Q: The target is a DUF6907 domain-containing protein from Actinomadura: MNTITTRDGLQVTLQPCPTWCTTDHFDPGTYLHLEDGFHHLSEPVDILTTDISRIPDGEPTTVQMRLKAFTAPLNAAPGPTRVELALLDNEDAAVELTPQLARRIAAALHALGERAER

The starting binder is a nanobody, numbered sequentially along its chain: EVQLVESGGGLVQAGGFLRLSCELRGSNVNSYGIAWFRQAPGKEREFVAGMSRRAKYAEFVKGRFTISRDNAKSTVYLQMSSLKPEDTAIYFCARSNDFLYISRRSYYDYWGRGTQVTVSS

Predicted structure:
Amino acid sequence: MNTITTRDGLQVTLQPCPTWCTTDHFDPGTYLHLEDGFHHLSEPVDILTTDISRIPDGEPTTVQMRLKAFTAPLNAAPGPTRVELALLDNEDAAVELTPQLARRIAAALHALGERAER
Amino acid sequence: EVQLVESGGGLVQAGGFLRLSCELRGSNVNSYGIAWFRQAPGKEREFVAGMSRRAKYAEFVKGRFTISRDNAKSTVYLQMSSLKPEDTAIYFCARSNDFLYISRRSYYDYWGRGTQVTVSS
């Protein structure tokens, strides 16, 4: 647990980041604005889809997946972990999935991939 | 250690120009969402301009500001023109590991201390 001092002088004790969080939210060289809340993000898993592009300008499409959790304003602990699935250049093409939904989607994609190879 | 250092603020007459700089120490600028936010007294920080794969601007900017970057110098710029008194604020540079939600301040984990911009009538 780390105690930080806000700009108003309030001391707040936070729970550690999830182990997969890539940001050191307690880095003394940066400012963290607790009144906004903040997100924990894992390293992304990026899959480049060069064989099929959904972008009209011909650039390859990247499917990005990562773990994500939110520590709400002035809360001590992160909320539930979600899986984010996104096309990198379009925030409207992003979804947050519970772990169970992420696993269901993965199973469906696997099965369809096998069917398509037959 | 990631550190963001703003510079270039100051006092300027309405209609004037300023260029703000944000140097990212311990970080490059092409792998992250980088944005400028501003805060006037008594108001919340609000998004001004941000850059990930392309630039995005708050509606109030209306073509007056341009965000750009210099990857070799790990620096992001905000070129401000046609400045108005309502642009008076502390301007903050911020970095996010997320490319998608570049206008949402809760996605930014690294912030500079800010640079004051004051636009007189």
């Amino acid at each position: 647990m780390n105690t930080i001092t806000t700009r108003d002088g309030l001391q707040v004790t936070l729970q550690p980041c999830p182990t997969w969080c890539t940001t050191d939210h307690f880095d003394p060289g940066t400012y963290l604005h607790l009144e906004d809340g903040f997100h924990h993000l894992s390293e992304p898993v990026d899959i480049l889809t060069t064989d099929i592009s959904r972008i009209p300008d011909g650039e390859p499409t990247t499917v990005q997946m990562r773990l994500k959790a939110f520590t709400a304003p002035l809360n001590a602990a992160p909320g539930p972990t979600r899986v984010e699935l996104a096309l990198l250049d379009n925030e409207d093409a992003a979804v947050e999935l519970t772990p169970q939904l992420a696993r269901r989607i993965a199973a469906a994609l696997h099965a369809l991939g096998e069917r398509a190879e037959r | 250690e990631v550190q963001l250092v703003e510079s270039g603020g100051g006092l300027v007459q309405a209609g004037g120009f300023l260029r703000l700089s944000c140097e990212l120490r311990g970080s490059n600028v092409n792998s992250y969402g980088i944005a400028w936010f501003r805060q006037a007294p008594g108001k919340e920080r609000e998004f001004v301009a941000g850059m990930s794969r392309r630039a995005k601007y708050a509606e109030f900017v209306k073509g007056r500001f341009t965000i750009s970057r210099d990857n070799a110098k790990s620096t992001v710029y905000l070129q401000m023109s046609s400045l108005k008194p309502e642009d008076t604020a502390i301007y903050f540079c911020a970095r996010s590991n997320d490319f998608l939600y570049i206008s949402r301040r809760s996605y930014y984990d690294y912030w500079g201390r800010g640079t004051q911009v004051t636009v007189s009538s």

A: All structures and binding outcomes here are predictions from modelled complexes, not measurements.

Q: Does swapping the binder's Ser106 to Lys, in CDR3, weaken or strengthen predicted binding?

A: It weakens it greatly. Ser106 rests against the target's Asp36 and hydrogen-bonds through its backbone to the target's His39. The mutant has no reliable pose, perhaps because a long side chain cannot fit where the backbones meet.

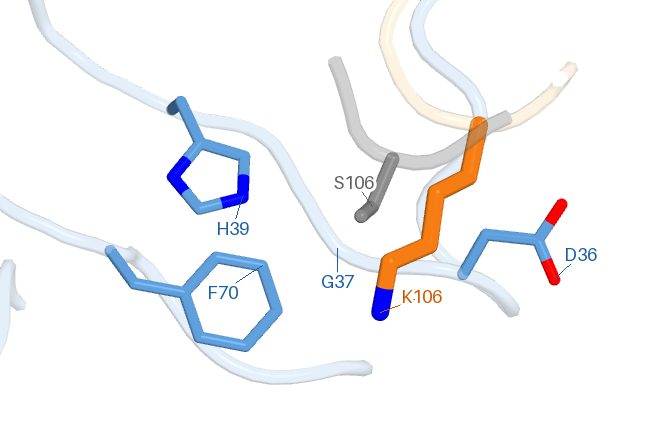
Ser106 to Lys near target Asp36 and His39, with the old side chain gray, the new one orange and target residues blue. Throughout, dashed lines are the polar contacts of just the one model drawn; the text goes by what most predictions agree on, which may be fewer bonds.

Q: Are Ser106 to Gln and Tyr107 to Gln together likely to hurt the interaction?

A: Yes, they likely hurt it badly. Binder Tyr107 both packs against and hydrogen-bonds to the target's His39 and Lys68. Glutamine lacks that flat ring and is bulkier than serine, so either swap could explain why no clear pose emerges.

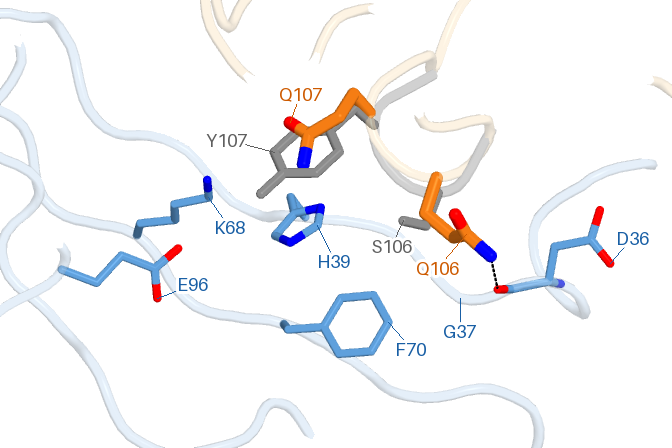
Ser106 to Gln and Tyr107 to Gln near target Asp36, His39 and Lys68.

Q: Say whether Tyr107 to Ser with Tyr110 to Arg hurts or helps.

A: The pair hurts predicted binding. CDR3 gives up the ring against the target's His39 and Lys68, and another against its Thr23 and Thr30. Lost packing is a plausible cause, though the mutant's placement is uncertain.

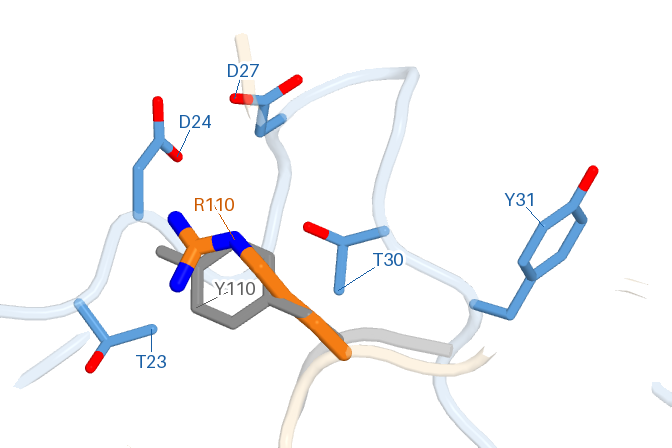
Tyr110 to Arg near target Thr23 and Thr30.

Q: Is the mutant with Arg53 to Ser and Leu100 to Phe predicted to bind more strongly?

A: No, it appears to bind far more weakly. Arg53 in CDR2 and Leu100 in CDR3 both lean on the target's Leu88, and Leu100 also meets its Glu91. Shrinking one and enlarging the other may spoil the fit, but there is no dependable pose to check.

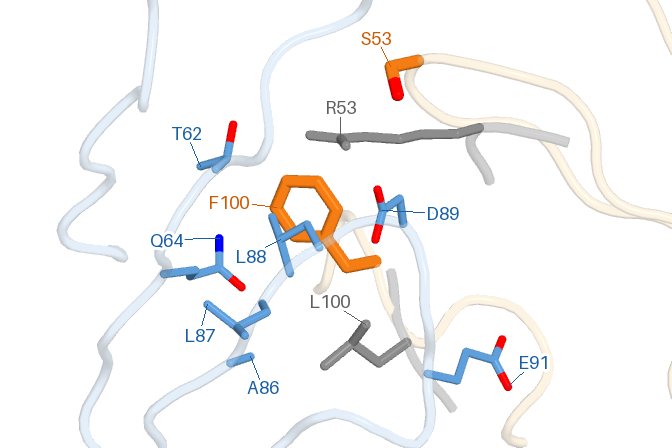
Arg53 to Ser and Leu100 to Phe near target Leu88 and Glu91.

Q: Do Asp98 to Ser and Asp109 to Asn, both in CDR3, weaken or strengthen binding?

A: They strengthen predicted binding, and this mutant becomes the parent sequence. Asp98 forms a salt bridge with the target's Arg66 but sits near its like-charged Glu84, whereas Ser98 only grazes the surface. Asn109 keeps aspartate's contacts with target Thr23 and His25 and adds a hydrogen bond to the His39 backbone, which an amide can donate.

Elsewhere, binder Trp111 gains a backbone bond with target Thr30 and binder Arg53 a salt bridge with target Glu59, while binder Tyr107 loses its bond to His39. Shedding negative charge may suit this acidic target, but neither swap can take the credit alone.

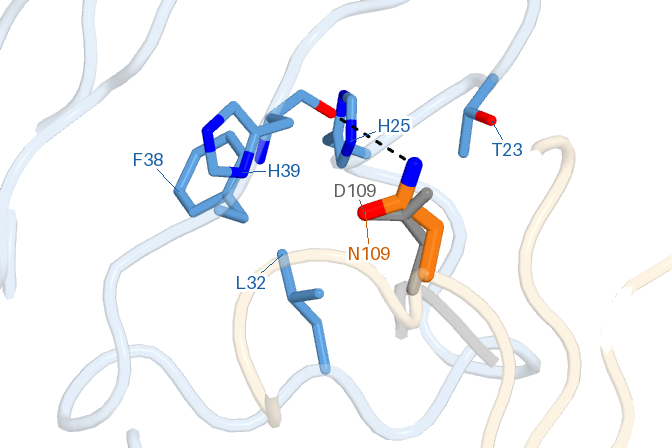
Asp109 to Asn near target Thr23, His25 and His39.

Q: Could you tell me whether Ser52 to Tyr with Tyr110 to Phe is likely to hurt?

A: Yes, it likely hurts binding. In CDR2, Ser52 hydrogen-bonds to the target's Glu91, while Tyr52 finds no lasting contact. Phe110, lacking tyrosine's hydroxyl, keeps target Thr30 but loses Thr23. The bonds that binder Asn109 and Trp111 make to the target's backbone also disappear.

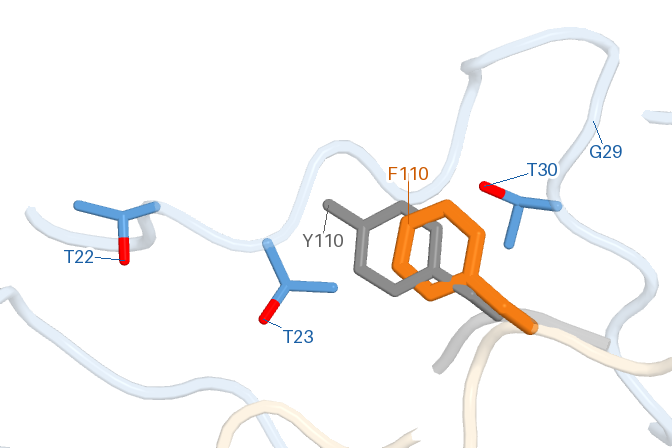
Tyr110 to Phe near target Thr23 and Thr30.

Q: Say whether Tyr107 to Glu hurts or helps.

A: It hurts predicted binding severely. Glutamate could in principle pair with the target's Lys68, but the mutant finds no convincing pose. The ring's packing on target His39 and Lys68 probably matters more, and the target's nearby Glu84 and Glu96 may repel an acid.

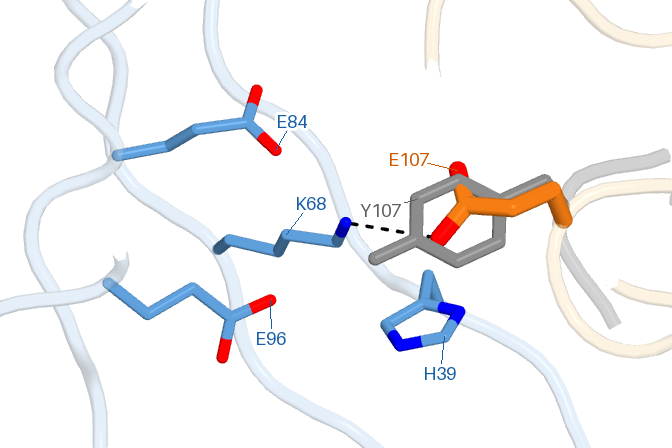
Tyr107 to Glu near target His39, Lys68, Glu84 and Glu96.

Q: Is the mutant with Ser52 to Val and Ser106 to Val predicted to bind more strongly?

A: No, it appears much weaker, with no settled pose. Valine cannot make Ser52's hydrogen bond to target Glu91. At 106, its branch may crowd the spot where serine pairs with target His39 and touches Phe70.

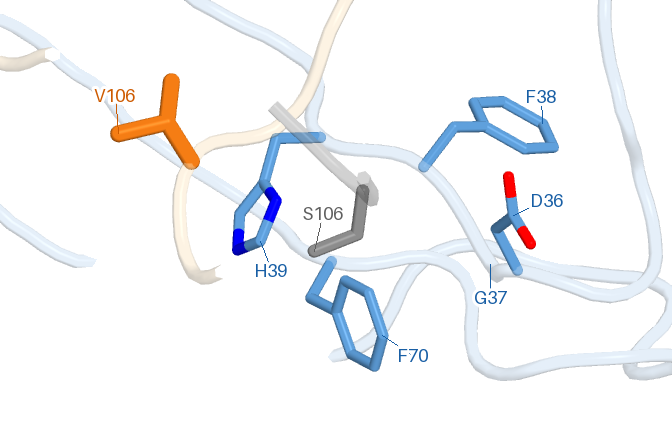
Ser106 to Val, laid onto the parent's pose, near target His39 and Phe70.

Q: Do Leu100 to Trp and Tyr108 to His weaken or strengthen binding?

A: They weaken it sharply in the prediction, leaving the pose unresolved. Binder Leu100 fits against the target's Glu84, Ala86 and Glu91, whereas Tyr108 only brushes its Leu32. Tryptophan's bulk is one suspect, though Tyr108 could also support the loop's shape.

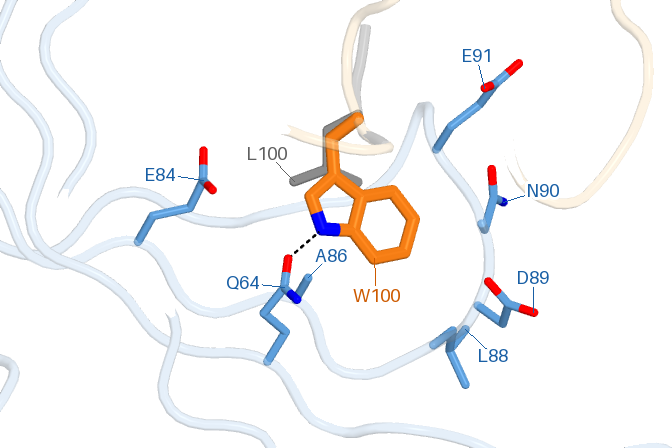
Leu100 to Trp near target Glu84, Ala86 and Glu91.

Q: Is Leu100 to Ile likely to hurt the interaction?

A: Yes, it likely does. Isoleucine touches the same target residues, so its own contacts don't explain the drop. Binder Asn109 and Trp111 lose their bonds to the target's backbone, suggesting that branching closer to the main chain shifts CDR3.

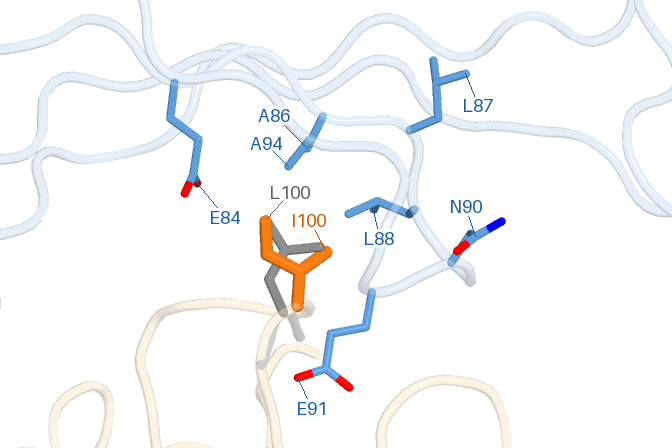
Leu100 to Ile near target Glu84, Ala86 and Glu91.

Q: Say whether Ser98 to Gly with Asn109 to Gly hurts or helps.

A: It hurts predicted binding greatly, and no trustworthy pose remains. Ser98 has little contact to lose, but glycine removes the Asn109 side chain that engages target Thr23, His25 and His39. The glycines may also make the loop too flexible.

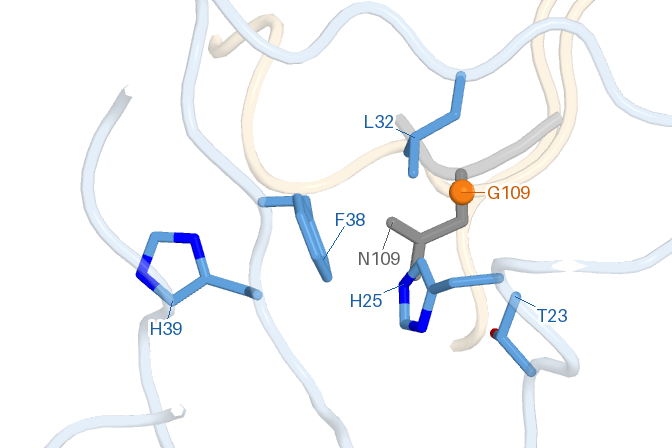
Asn109 to Gly near target Thr23, His25 and His39.

Q: Is the mutant with only Ser52 to Tyr predicted to bind more strongly?

A: No, it appears to bind more weakly. The ring settles against target Asp89, and CDR3 picks up contacts with target Gln64, Asn90 and Glu91. These apparently don't make up for losing the small serine and its hydrogen bond to Glu91.

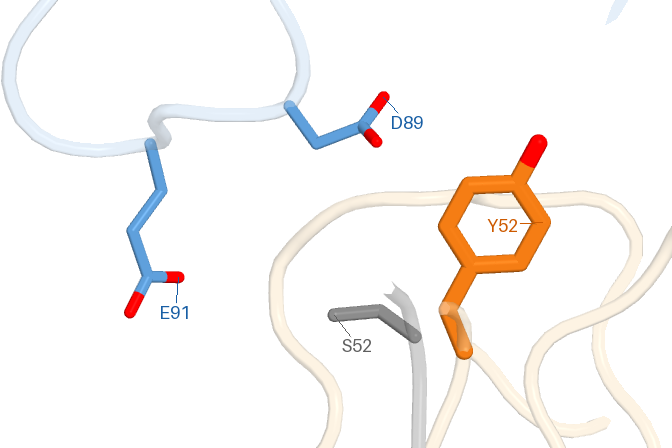
Ser52 to Tyr near target Asp89 and Glu91.

Q: Does Ile102 to Leu, in CDR3, weaken or strengthen binding?

A: It strengthens predicted binding, so it joins the parent sequence. The contacts don't explain why. Neither residue touches the target consistently, and binder Leu100 loses target Glu84 while Asn109 loses its bond to target His39. An effect on loop shape is possible.

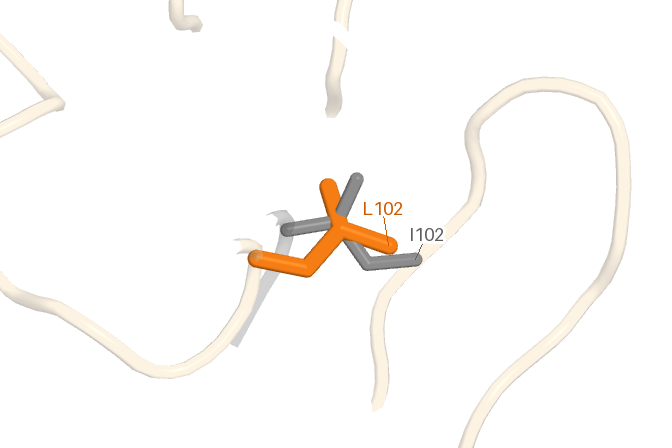
Ile102 to Leu, with no target residue close enough to draw.

Q: Are Asn97 to Asp and Phe99 to Leu likely to hurt the interaction?

A: No, they should actually help, and both enter the parent sequence. Asp97 keeps asparagine's hydrogen bond to target Thr23 and its backbone bond to target Arg66. Position 99 stays marginal, skimming target Leu88 instead of Asp92. Binder Asn109 regains its bond to the target's His39 backbone, which may contribute, but the swaps' effects can't be separated.

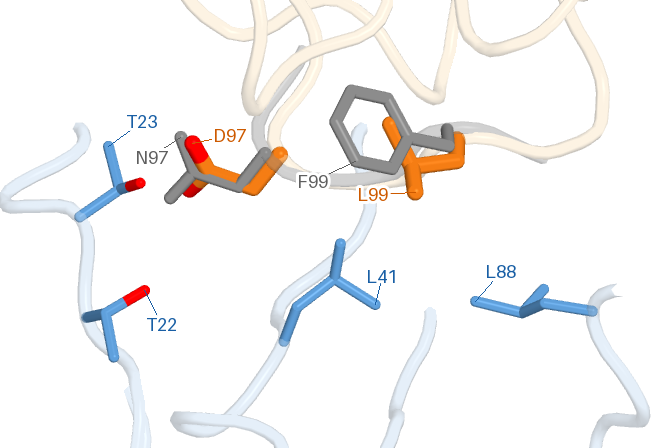
Asn97 to Asp and Phe99 to Leu near target Thr23 and Leu88.

Q: Say whether Arg105 to Lys with Tyr108 to Glu hurts or helps.

A: It hurts predicted binding heavily, with no credible pose. Binder Arg105 packs against target Asp36 and forms a salt bridge with it. Lysine keeps the charge but lacks arginine's broad, flat tip. Glu108 replaces a ring near target Leu32 with an acid not far from Asp36, so either could be responsible.

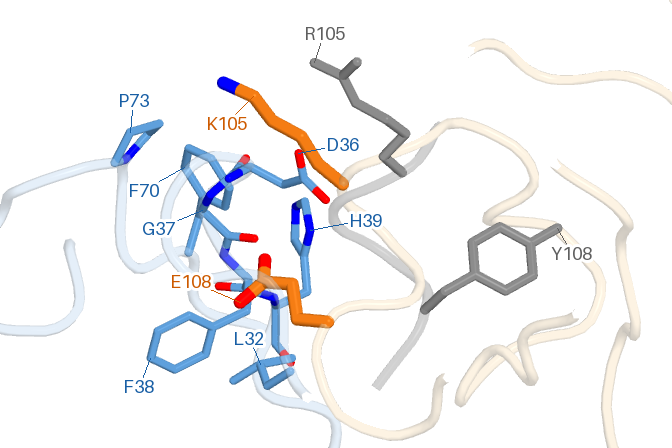
Arg105 to Lys and Tyr108 to Glu, laid onto the parent's pose, near target Leu32 and Asp36.

Q: Is the mutant with Asn109 to Ile and Tyr110 to Ala predicted to bind more strongly?

A: No, it appears far weaker. Ile109 packs against target Thr23, His25 and Leu32 but cannot make asparagine's hydrogen bonds. Ala110 loses target Thr23 and hardly reaches Thr30. The adjoining framework loosens too, as Trp111 loses its bond to target Thr30 and Arg113 lets go of target Tyr31.

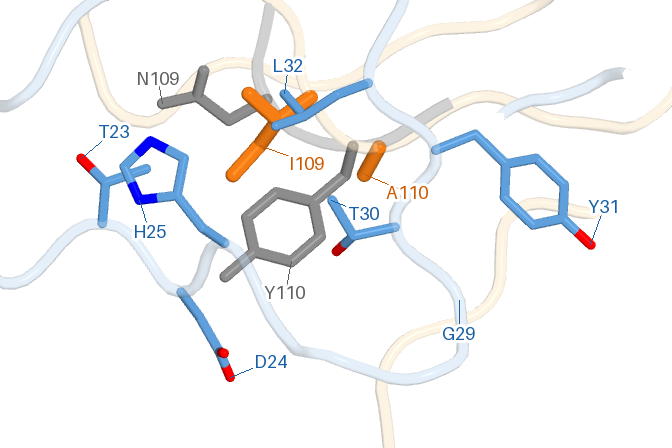
Asn109 to Ile and Tyr110 to Ala near target Thr23, His25 and Thr30.

Q: Do Leu100 to Tyr and Tyr107 to Glu weaken or strengthen binding?

A: They weaken predicted binding greatly. Where Leu100 touches target Asp92, Tyr100 spreads over Ala86, Leu88, Glu91 and Ala94 and bonds to the target's backbone. Glu107 keeps contact with target His39 and forms a salt bridge with Lys68. However, the ring at 107 is gone, and binder Arg53 and Arg54 lose bonds to target Asp89, with Arg53 also losing Asp92. Glu107 is damaging by itself in the earlier mutant, so Tyr100's share is unclear.

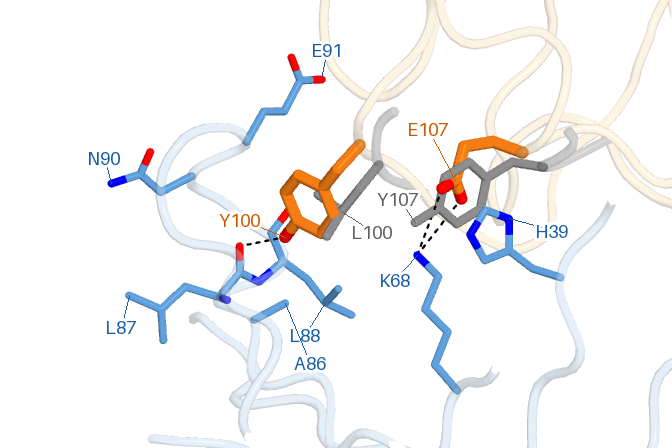
Leu100 to Tyr and Tyr107 to Glu near target Leu88, Glu91, His39 and Lys68.

Q: Which design comes out best overall?

A: The one carrying Asn97 to Asp, Asp98 to Ser, Phe99 to Leu, Ile102 to Leu and Asp109 to Asn. It is predicted to bind far better than the start, with moderate confidence in its interface.

Its sequence is: EVQLVESGGGLVQAGGFLRLSCELRGSNVNSYGIAWFRQAPGKEREFVAGMSRRAKYAEFVKGRFTISRDNAKSTVYLQMSSLKPEDTAIYFCARSDSLLYLSRRSYYNYWGRGTQVTVSS

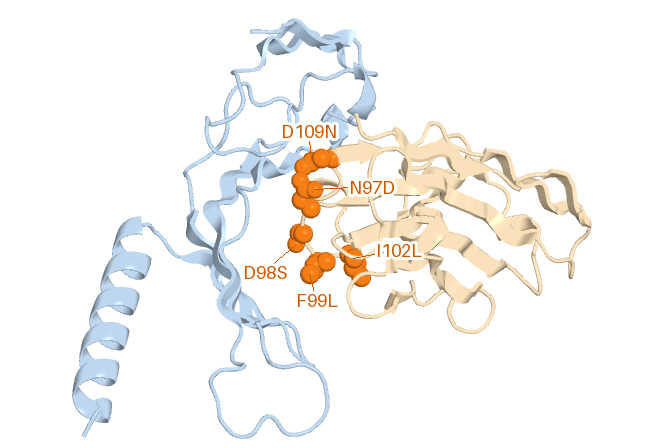
The final complex, with the target pale blue, the binder pale orange and changed side chains as orange spheres.

Q: What does this target want from a binder?

A: The predictions favor a CDR3 with small Ser106 against the target's His39 and aromatic Tyr107 across His39 and Lys68. They also favor polar Asn109 at target His25 and Tyr110 over Thr23 and Thr30, although those positions change only alongside others. Leucine is preferred to isoleucine at 100 and 102, and serine to tyrosine at 52.

In the final model, binder arginines meet the target's acidic patches: Arg45 and Arg105 around Asp36, and Arg53 and Arg54 around Asp92. Binder Asp97 bonds to target Thr23, while framework Trp111 and Arg113 hold target Tyr31.

The predictions argue against bulk at 106, an acid at 107, and combinations that put a large ring at 100 or strip the hydrogen bonds from 109. They favor modest swaps around the existing anchors.